# Mutations in a minibinder against a type III secretion system chaperone

The target was a type III secretion system chaperone from Betaproteobacteria. Its site comprised an exposed strand edge, an adjoining hydrophobic patch and loop, and a cluster of acidic residues.

Target sequence: MDASSLISLFGQEAGTPLALNEAGTASLAFESGPVLHLEHDPQLDALHCYVVLGRAPADPARRHAVYQQMLAANAFGRDTDGAALGLDEVTGELLLSRRLELARADTAWLRATVESMAAVAADWQRRLDGSVQDAAPDLGGAPASASVLPPDFGLRV

Starting 65-residue binder: SKDRIYAFSQAFNVPPKNGLRQVLSKDGDDHYLATFDENGDMTSKKLSEEELKEYDDYPFRPRAR

The two are predicted to dock like this:
């Protein structure tokens, strides 16, 4: 399905008028907190779906712990529900992203992707603000080594 | 329960004001600041050029290509 038709049909089904602008973008603000971006990539015939989760911490120790948690969550796609966690090096922003191939896409797949990404992103946004449940301490100052994965975990990918 | 959705041409979460969530958006050459109340209902204000200077870190351009 072409990008404009897919986005228009999705908006109609969601009860929220939606259209890609001239730059091929649209944004969805969820009541739960995330803003999900939709961006048409005509070269890949794809729709990029992404959410900014926060900025990478300025403190190097905290930043390292956050990156380690993101890498661990990516490892099998189970904790991201098929999306990828990443870093925009230009802005220092942490992202959750997924690419949908328009040749295979329909409104049901887009809706499932959008709903899943909003839920996963909301959880990550809470973790990164330090307001996540369990009264967990500062991410960069983990209270016990048992709260982090072993460093050699990534060598198996 | 389903999450309520608001649509924008392009938008960003910005720091909250008085504990209320705010979303910065662009529509054509104009910029708006939306405020969400405790019920999730949105009201929007068009920003002047002077007010927009507060938000210089938000790139209004495609990112993934």
């Amino acid at each position: 399905m072409d990008a404009s038709s897919l986005i228009s049909l999705f908006g109609q089904e969601a009860g929220t008028p939606l259209a890609l602008n001239e730059a091929g973008t649209a944004s969805l603000a969820f009541e739960s907190g995330p803003v999900l971006h939709l961006e048409h990539d005509p070269q890949l015939d794809a729709l990029h779906c992404y959410v900014v989760l926060g900025r990478a911490p300025a403190d190097p120790a905290r930043r390292h712990a956050v990156y380690q948690q993101m890498l661990a969550a990516n490892a099998f796609g189970r904790d991201t529900d098929g999306a990828a966690l990443g870093l925009d090096e230009v802005t220092g922003e942490l992202l959750l992203s997924r690419r949908l191939e328009l040749a295979r896409a329909d409104t049901a797949w887009l809706r499932a992707t959008v709903e899943s990404m909003a839920a996963v992103a909301a959880d990550w946004q809470r973790r990164l603000d330090g307001s996540v449940q369990d009264a967990a301490p500062d991410l960069g100052g983990a209270p016990a080594s048992a709260s982090v994965l072993p460093p050699d975990f990534g060598l198996r990918v | 329960s389903k999450d309520r959705i608001y649509a924008f041409s392009q938008a960003f979460n910005v720091p909250p004001k008085n504990g209320l969530r705010q979303v910065l958006s662009k529509d054509g050459d104009d910029h708006y600041l939306a405020t969400f109340d405790e019920n999730g209902d949105m009201t929007s204000k068009k920003l002047s050029e002077e007010e927009l200077k507060e938000y210089d870190d938000y790139p209004f351009r495609p990112r993934a290509r």

All structures and effects on binding were computed, and none was measured by experiment.

In the starting model, binder R4, Y6 and F8 paired with the backbone of target E31, A29 and S27. Binder R21 reached the loop at target G33, and the binder's C-terminal tail lay across target E39, D88 and E93. Each round was compared with the parent sequence, the best design up to that point, which was replaced only upon improvement.

## Round 1: S9R/R63P

Predicted binding deteriorated after S9R/R63P. Proline still touched target Y50 and D88 but lacked the salt bridges to target D88 and E93, while binder position 9 exchanged hydrogen bonds with target N21 and T25 for bonds to A19 and L20. The missing salt bridges were a plausible cause, although neither mutation was isolated.

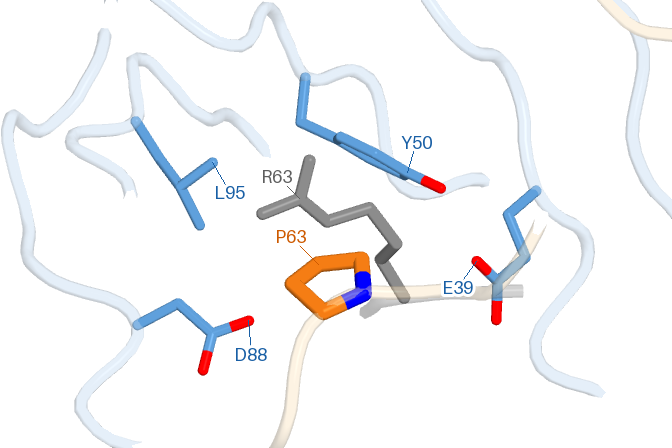
R63P near target E39, Y50, D88 and L95, with the old side chain gray, the new one orange and target residues blue. In every panel, a dashed line is a polar contact in that particular model; some don't hold up in repeat predictions, and the text doesn't count them.

## Round 2: V23E

With V23E, affinity was expected to decrease. The valine had no stable contact, whereas glutamate lay against target V35 and the binder shifted. A charge beside this nonpolar side chain may have been costly to desolvate.

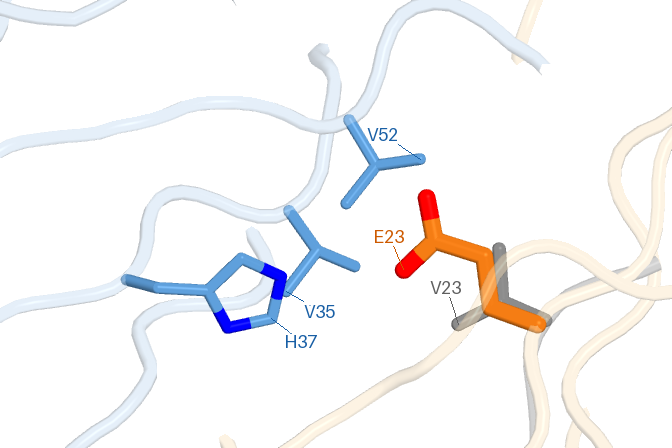
V23E with target V35, H37 and V52.

## Round 3: R21M

When the binder took on R21M, its modelled engagement was severely impaired. Methionine still touched target G33 but lost the hydrogen bonds to the backbone of target F30 and G33. This suggested that a long side chain without hydrogen-bond donors was insufficient.

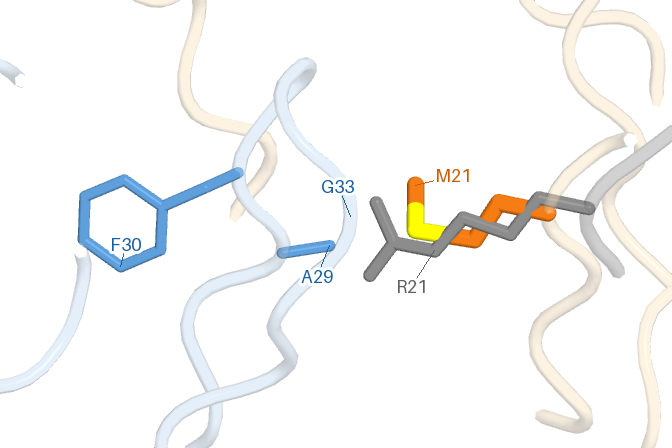
R21M beside target A29, F30 and G33.

## Round 4: H31Y/A64V

Computed binding improved after H31Y/A64V, and both mutations entered the parent sequence. Binder position 31 had no persistent contact before or after. Valine kept the backbone hydrogen bond to target E39 and the contact with target H48, and added packing against E39. In the shifted pose, binder R65 gained a salt bridge with target D88. The bulkier valine may have seated the tail better, but a contribution from H31Y could not be excluded.

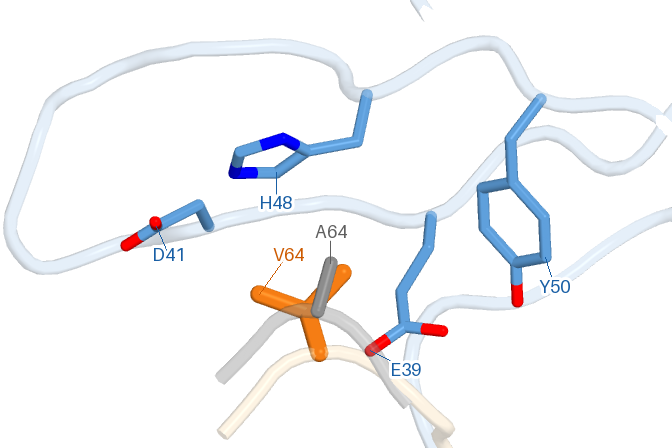
A64V with target E39, D41, H48 and Y50.

## Round 5: D3V/Q10N

With D3V/Q10N, predicted affinity fell sharply. Valine stayed against target F30 but lost the aspartate's hydrogen bonds to target E31 and S32, while binder position 10 remained marginal. Those bonds may have outweighed any repulsion between the aspartate and target E31.

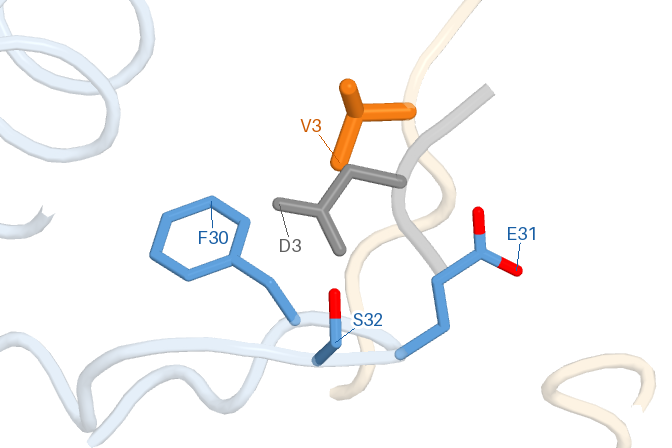
D3V beside target F30, E31 and S32.

## Round 6: I5W/P62Y

Modelled engagement was roughly preserved with I5W/P62Y, and the parent sequence was retained. Tryptophan extended the packing from target L28 and F30 to F10, A14 and T16, and tyrosine traded contact with target A23 for a backbone hydrogen bond to target Y50. Binder R4 and S9 lost backbone hydrogen bonds, possibly offsetting these gains.

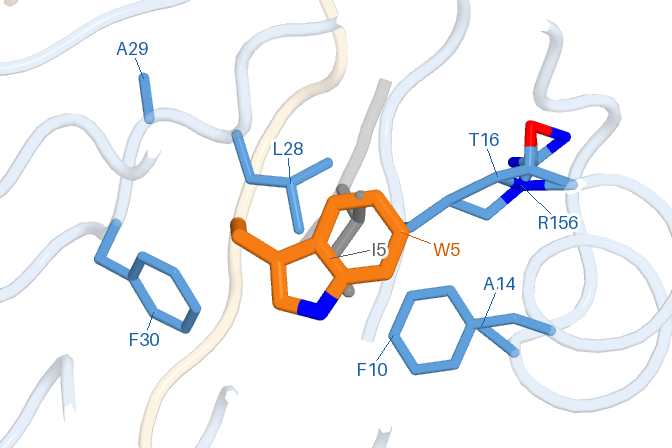
I5W among target F10, A14, T16, L28 and F30.

## Round 7: R4L/R21K

Predicted binding deteriorated greatly after R4L/R21K. Leucine turned toward target L28 and F30, and backbone pairing with target E31 passed to binder D3, suggesting a slipped strand register. Lysine bonded to the backbone of target G33 but not F30. Either change could have been responsible.

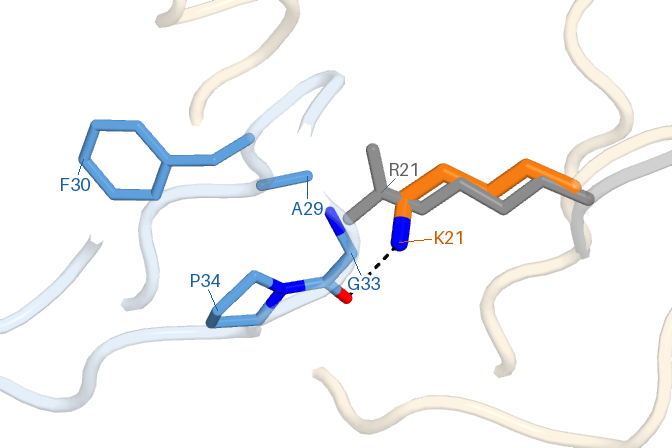
R21K near target A29, F30, G33 and P34.

## Round 8: L20H/R21H

With L20H/R21H, affinity was expected to decline. Binder position 20 formed no lasting contact as either residue. Binder H21 touched target G33 without the arginine's hydrogen bonds, probably because its shorter side chain could not place a donor suitably.

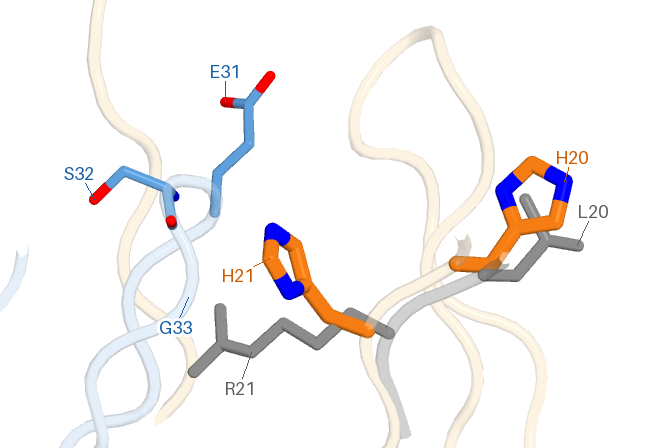
L20H/R21H with target E31, S32 and G33.

## Round 9: Q10E/F12P

Q10E/F12P strongly impaired computed engagement. Glutamate settled against target N21, proline gave up most of the phenylalanine's contact with target H37, and binder D3 lost its bonds to the target backbone. Proline lacks an amide hydrogen and may have distorted the binder's second strand.

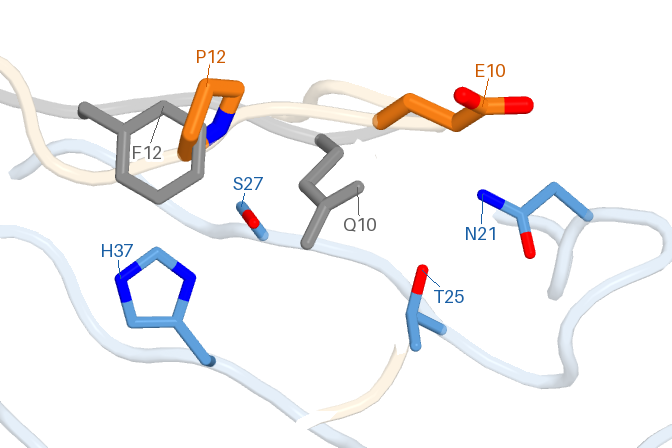
Q10E/F12P near target N21, T25, S27 and H37.

## Round 10: R21S

Modelled binding was much weaker after R21S. Serine made no stable contact, apparently being too short to reach the backbone of target F30 and G33 as arginine had.

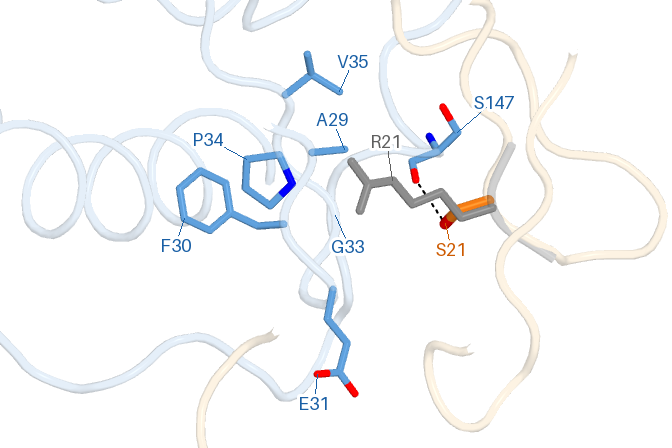
R21S with target F30, E31, G33 and nearby residues.

## Round 11: S9W/P62Y

With S9W/P62Y, predicted affinity dropped steeply. Tryptophan replaced the serine's hydrogen bond to target N21 with packing, and binder position 62 moved from target A23 and T25 to E39. Because P62Y had been tolerated alongside I5W, the bulky residue in the turn at position 9 was the likelier cause.

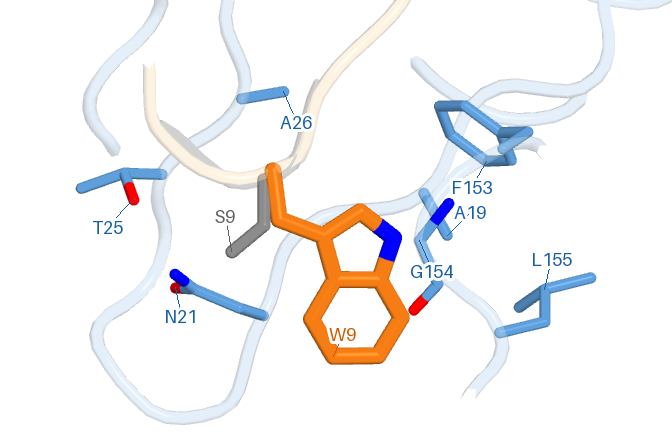
S9W near target A19, N21, T25 and A26.

## Round 12: E38N

When the binder took on E38N, computed engagement was essentially unchanged, and the mutation was not kept. The pose shifted, but neither side chain at this loop position held a contact with the target.

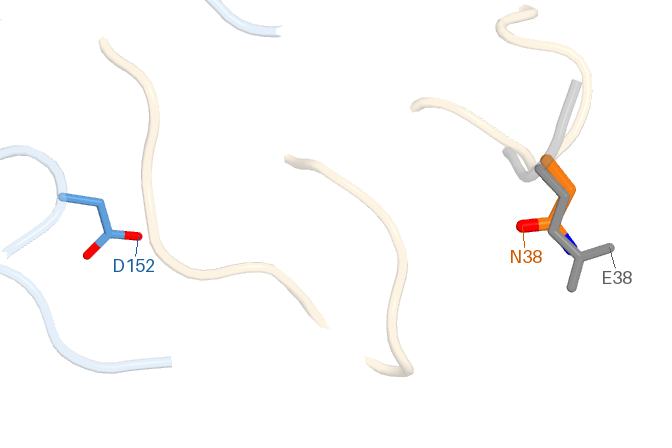
E38N with target D152.

## Round 13: K2F/Y6L

Predicted binding weakened after K2F/Y6L. Binder position 2 only grazed the target in either form, and leucine preserved the backbone pairing with target A29. Binder R4 lost a hydrogen bond to target E31, but the contacts otherwise offered little explanation.

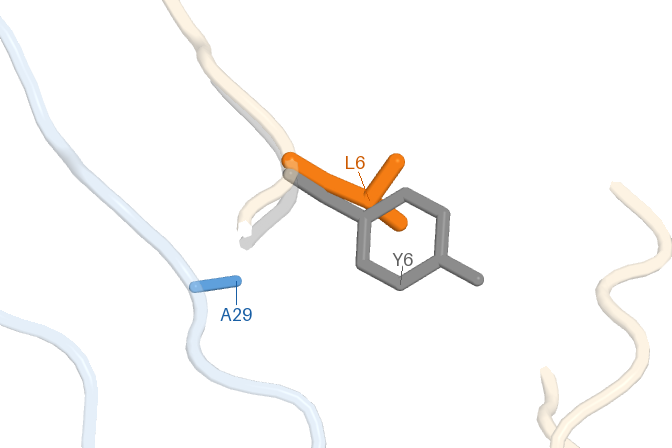
Y6L beside target A29.

## Round 14: N13Y/R21Q

With N13Y/R21Q, affinity was expected to decrease greatly. Tyrosine lost the asparagine's hydrogen bond to the backbone of target G33 and lay against target V52 and G54. Glutamine retained bonds to target F30 and G33, so the loss may have come from N13Y, from removing the arginine's charge, or from both.

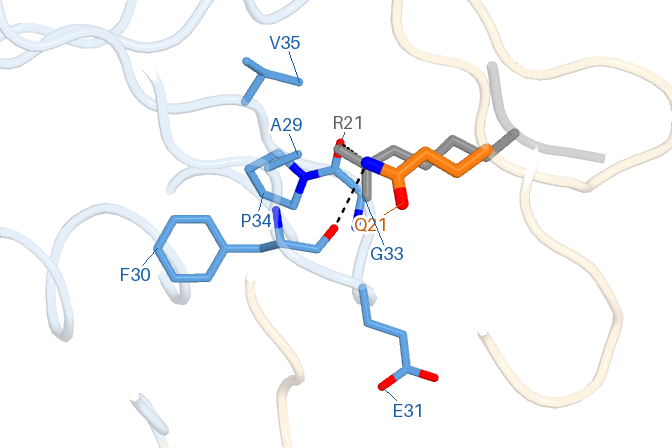
R21Q with target F30, G33 and neighbouring residues.

## Round 15: R63E

R63E impaired modelled engagement. The arginine had packed against target Y50 and L95 and formed salt bridges with target D88 and E93, whereas glutamate held no stable contact. Repulsion from the acidic cluster was a likely reason.

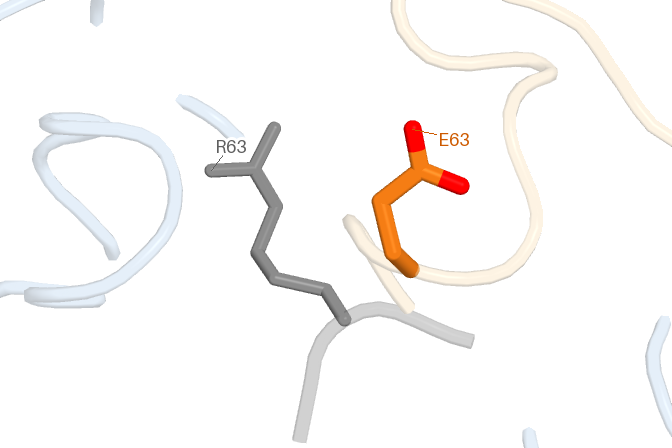
R63E, with no target residue close enough to be drawn.

## Round 16: D3Y/P15W

Computed binding deteriorated after D3Y/P15W. Tyrosine touched target F30 and E115 but lost the hydrogen bonds to target E31 and S32. Binder position 15 exchanged contact with target R156 for a broad patch around target V52 and a hydrogen bond to target D129. This added surface apparently did not compensate for losing the aspartate.

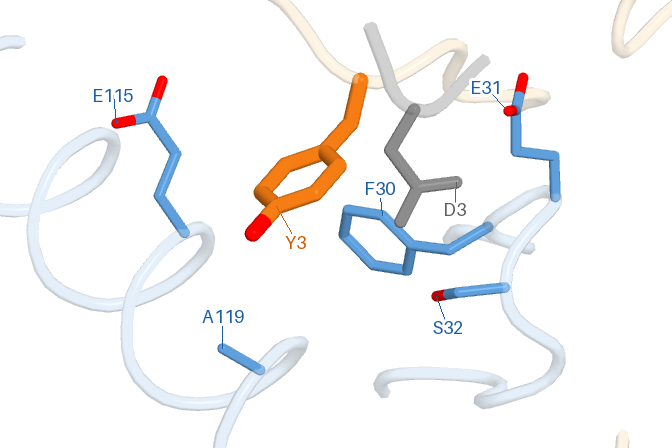
D3Y near target F30, E31, S32 and E115.

## Round 17: R21L

With R21L, predicted affinity was far lower. Like methionine, leucine rested against target G33 but could not donate side-chain hydrogen bonds, again suggesting that packing could not replace the arginine's polar interactions.

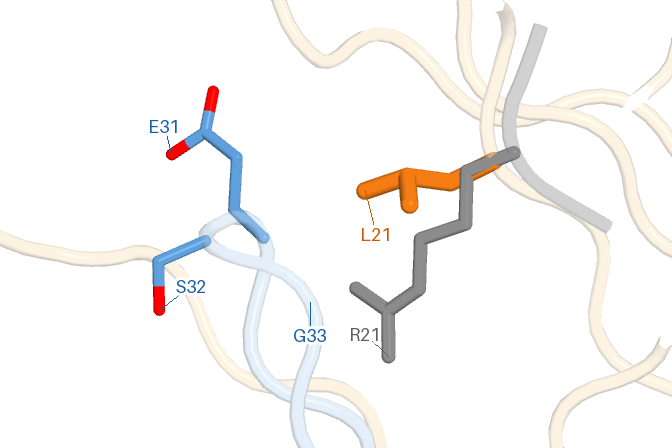
R21L beside target E31, S32 and G33.

## Round 18: I5M/E49A

I5M/E49A enhanced modelled engagement, and both mutations were carried forward. Methionine kept the packing against target L28 and F30 and also reached target F10. Binder position 49, in the helix, had no persistent contact in either form. A flexible side chain fitting the hydrophobic patch was the simplest explanation, although the mutations were not tested separately.

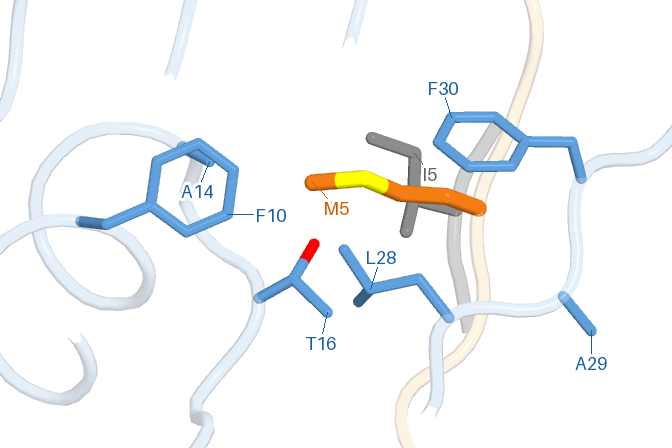
I5M among target F10, A14, T16, L28 and F30.

## Round 19: F12Y

Predicted binding improved after F12Y, which was kept. In this parent sequence the phenylalanine no longer contacted target H37 consistently, and tyrosine restored that packing. Binder V64 also gained contact with target D41, while binder R4 lost a salt bridge with target E31. The more polar ring may have suited the histidine better, although no new hydrogen bond was seen.

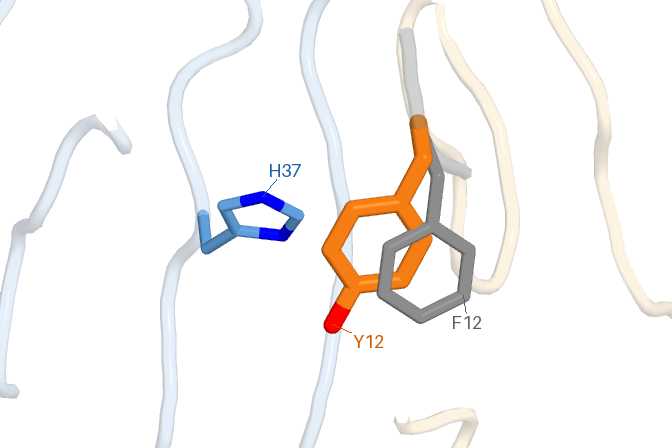
F12Y beside target H37.

## Final design: I5M/F12Y/H31Y/E49A/A64V

The best design combined the mutations of rounds 4, 18 and 19. It was predicted to bind far better than the starting binder, and its interface was modelled with confidence.

Final sequence: SKDRMYAFSQAYNVPPKNGLRQVLSKDGDDYYLATFDENGDMTSKKLSAEELKEYDDYPFRPRVR

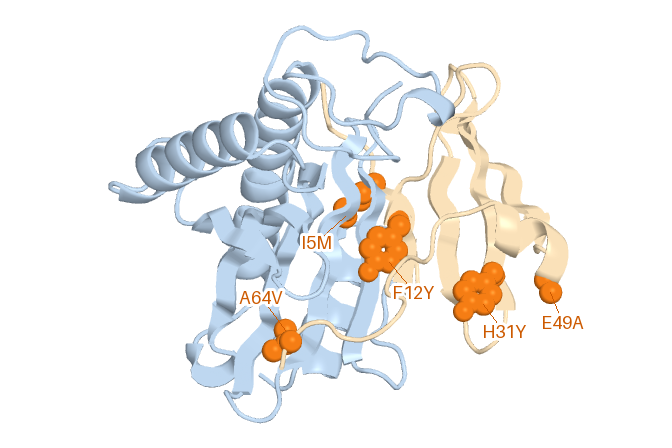
The final complex, with the target pale blue, the binder pale orange and side chains that differ from the start shown as orange spheres.

## What the predictions favored

The predictions favored a binder that paired its backbone at positions 4, 6 and 8 with target S27, A29 and E31. The clearest side-chain preference was arginine at binder position 21, bonding to the backbone of target F30 and G33. Methionine, serine and leucine were each very costly there, and no paired mutation replacing it matched the parent sequence. Arginine was also preferred at binder position 63, facing target D88 and E93, and tyrosine at position 12, against target H37.

Paired mutations gave more tentative support to methionine at binder position 5, against target F10, L28 and F30, and valine at position 64, against target E39 and H48. They likewise supported keeping the small hydrogen-bonding binder residues D3, S9 and N13. The predictions disfavored glutamate facing target V35 or the acidic cluster and, less certainly, proline at binder position 12 or 63 and hydrophobic bulk gained at the expense of hydrogen bonds.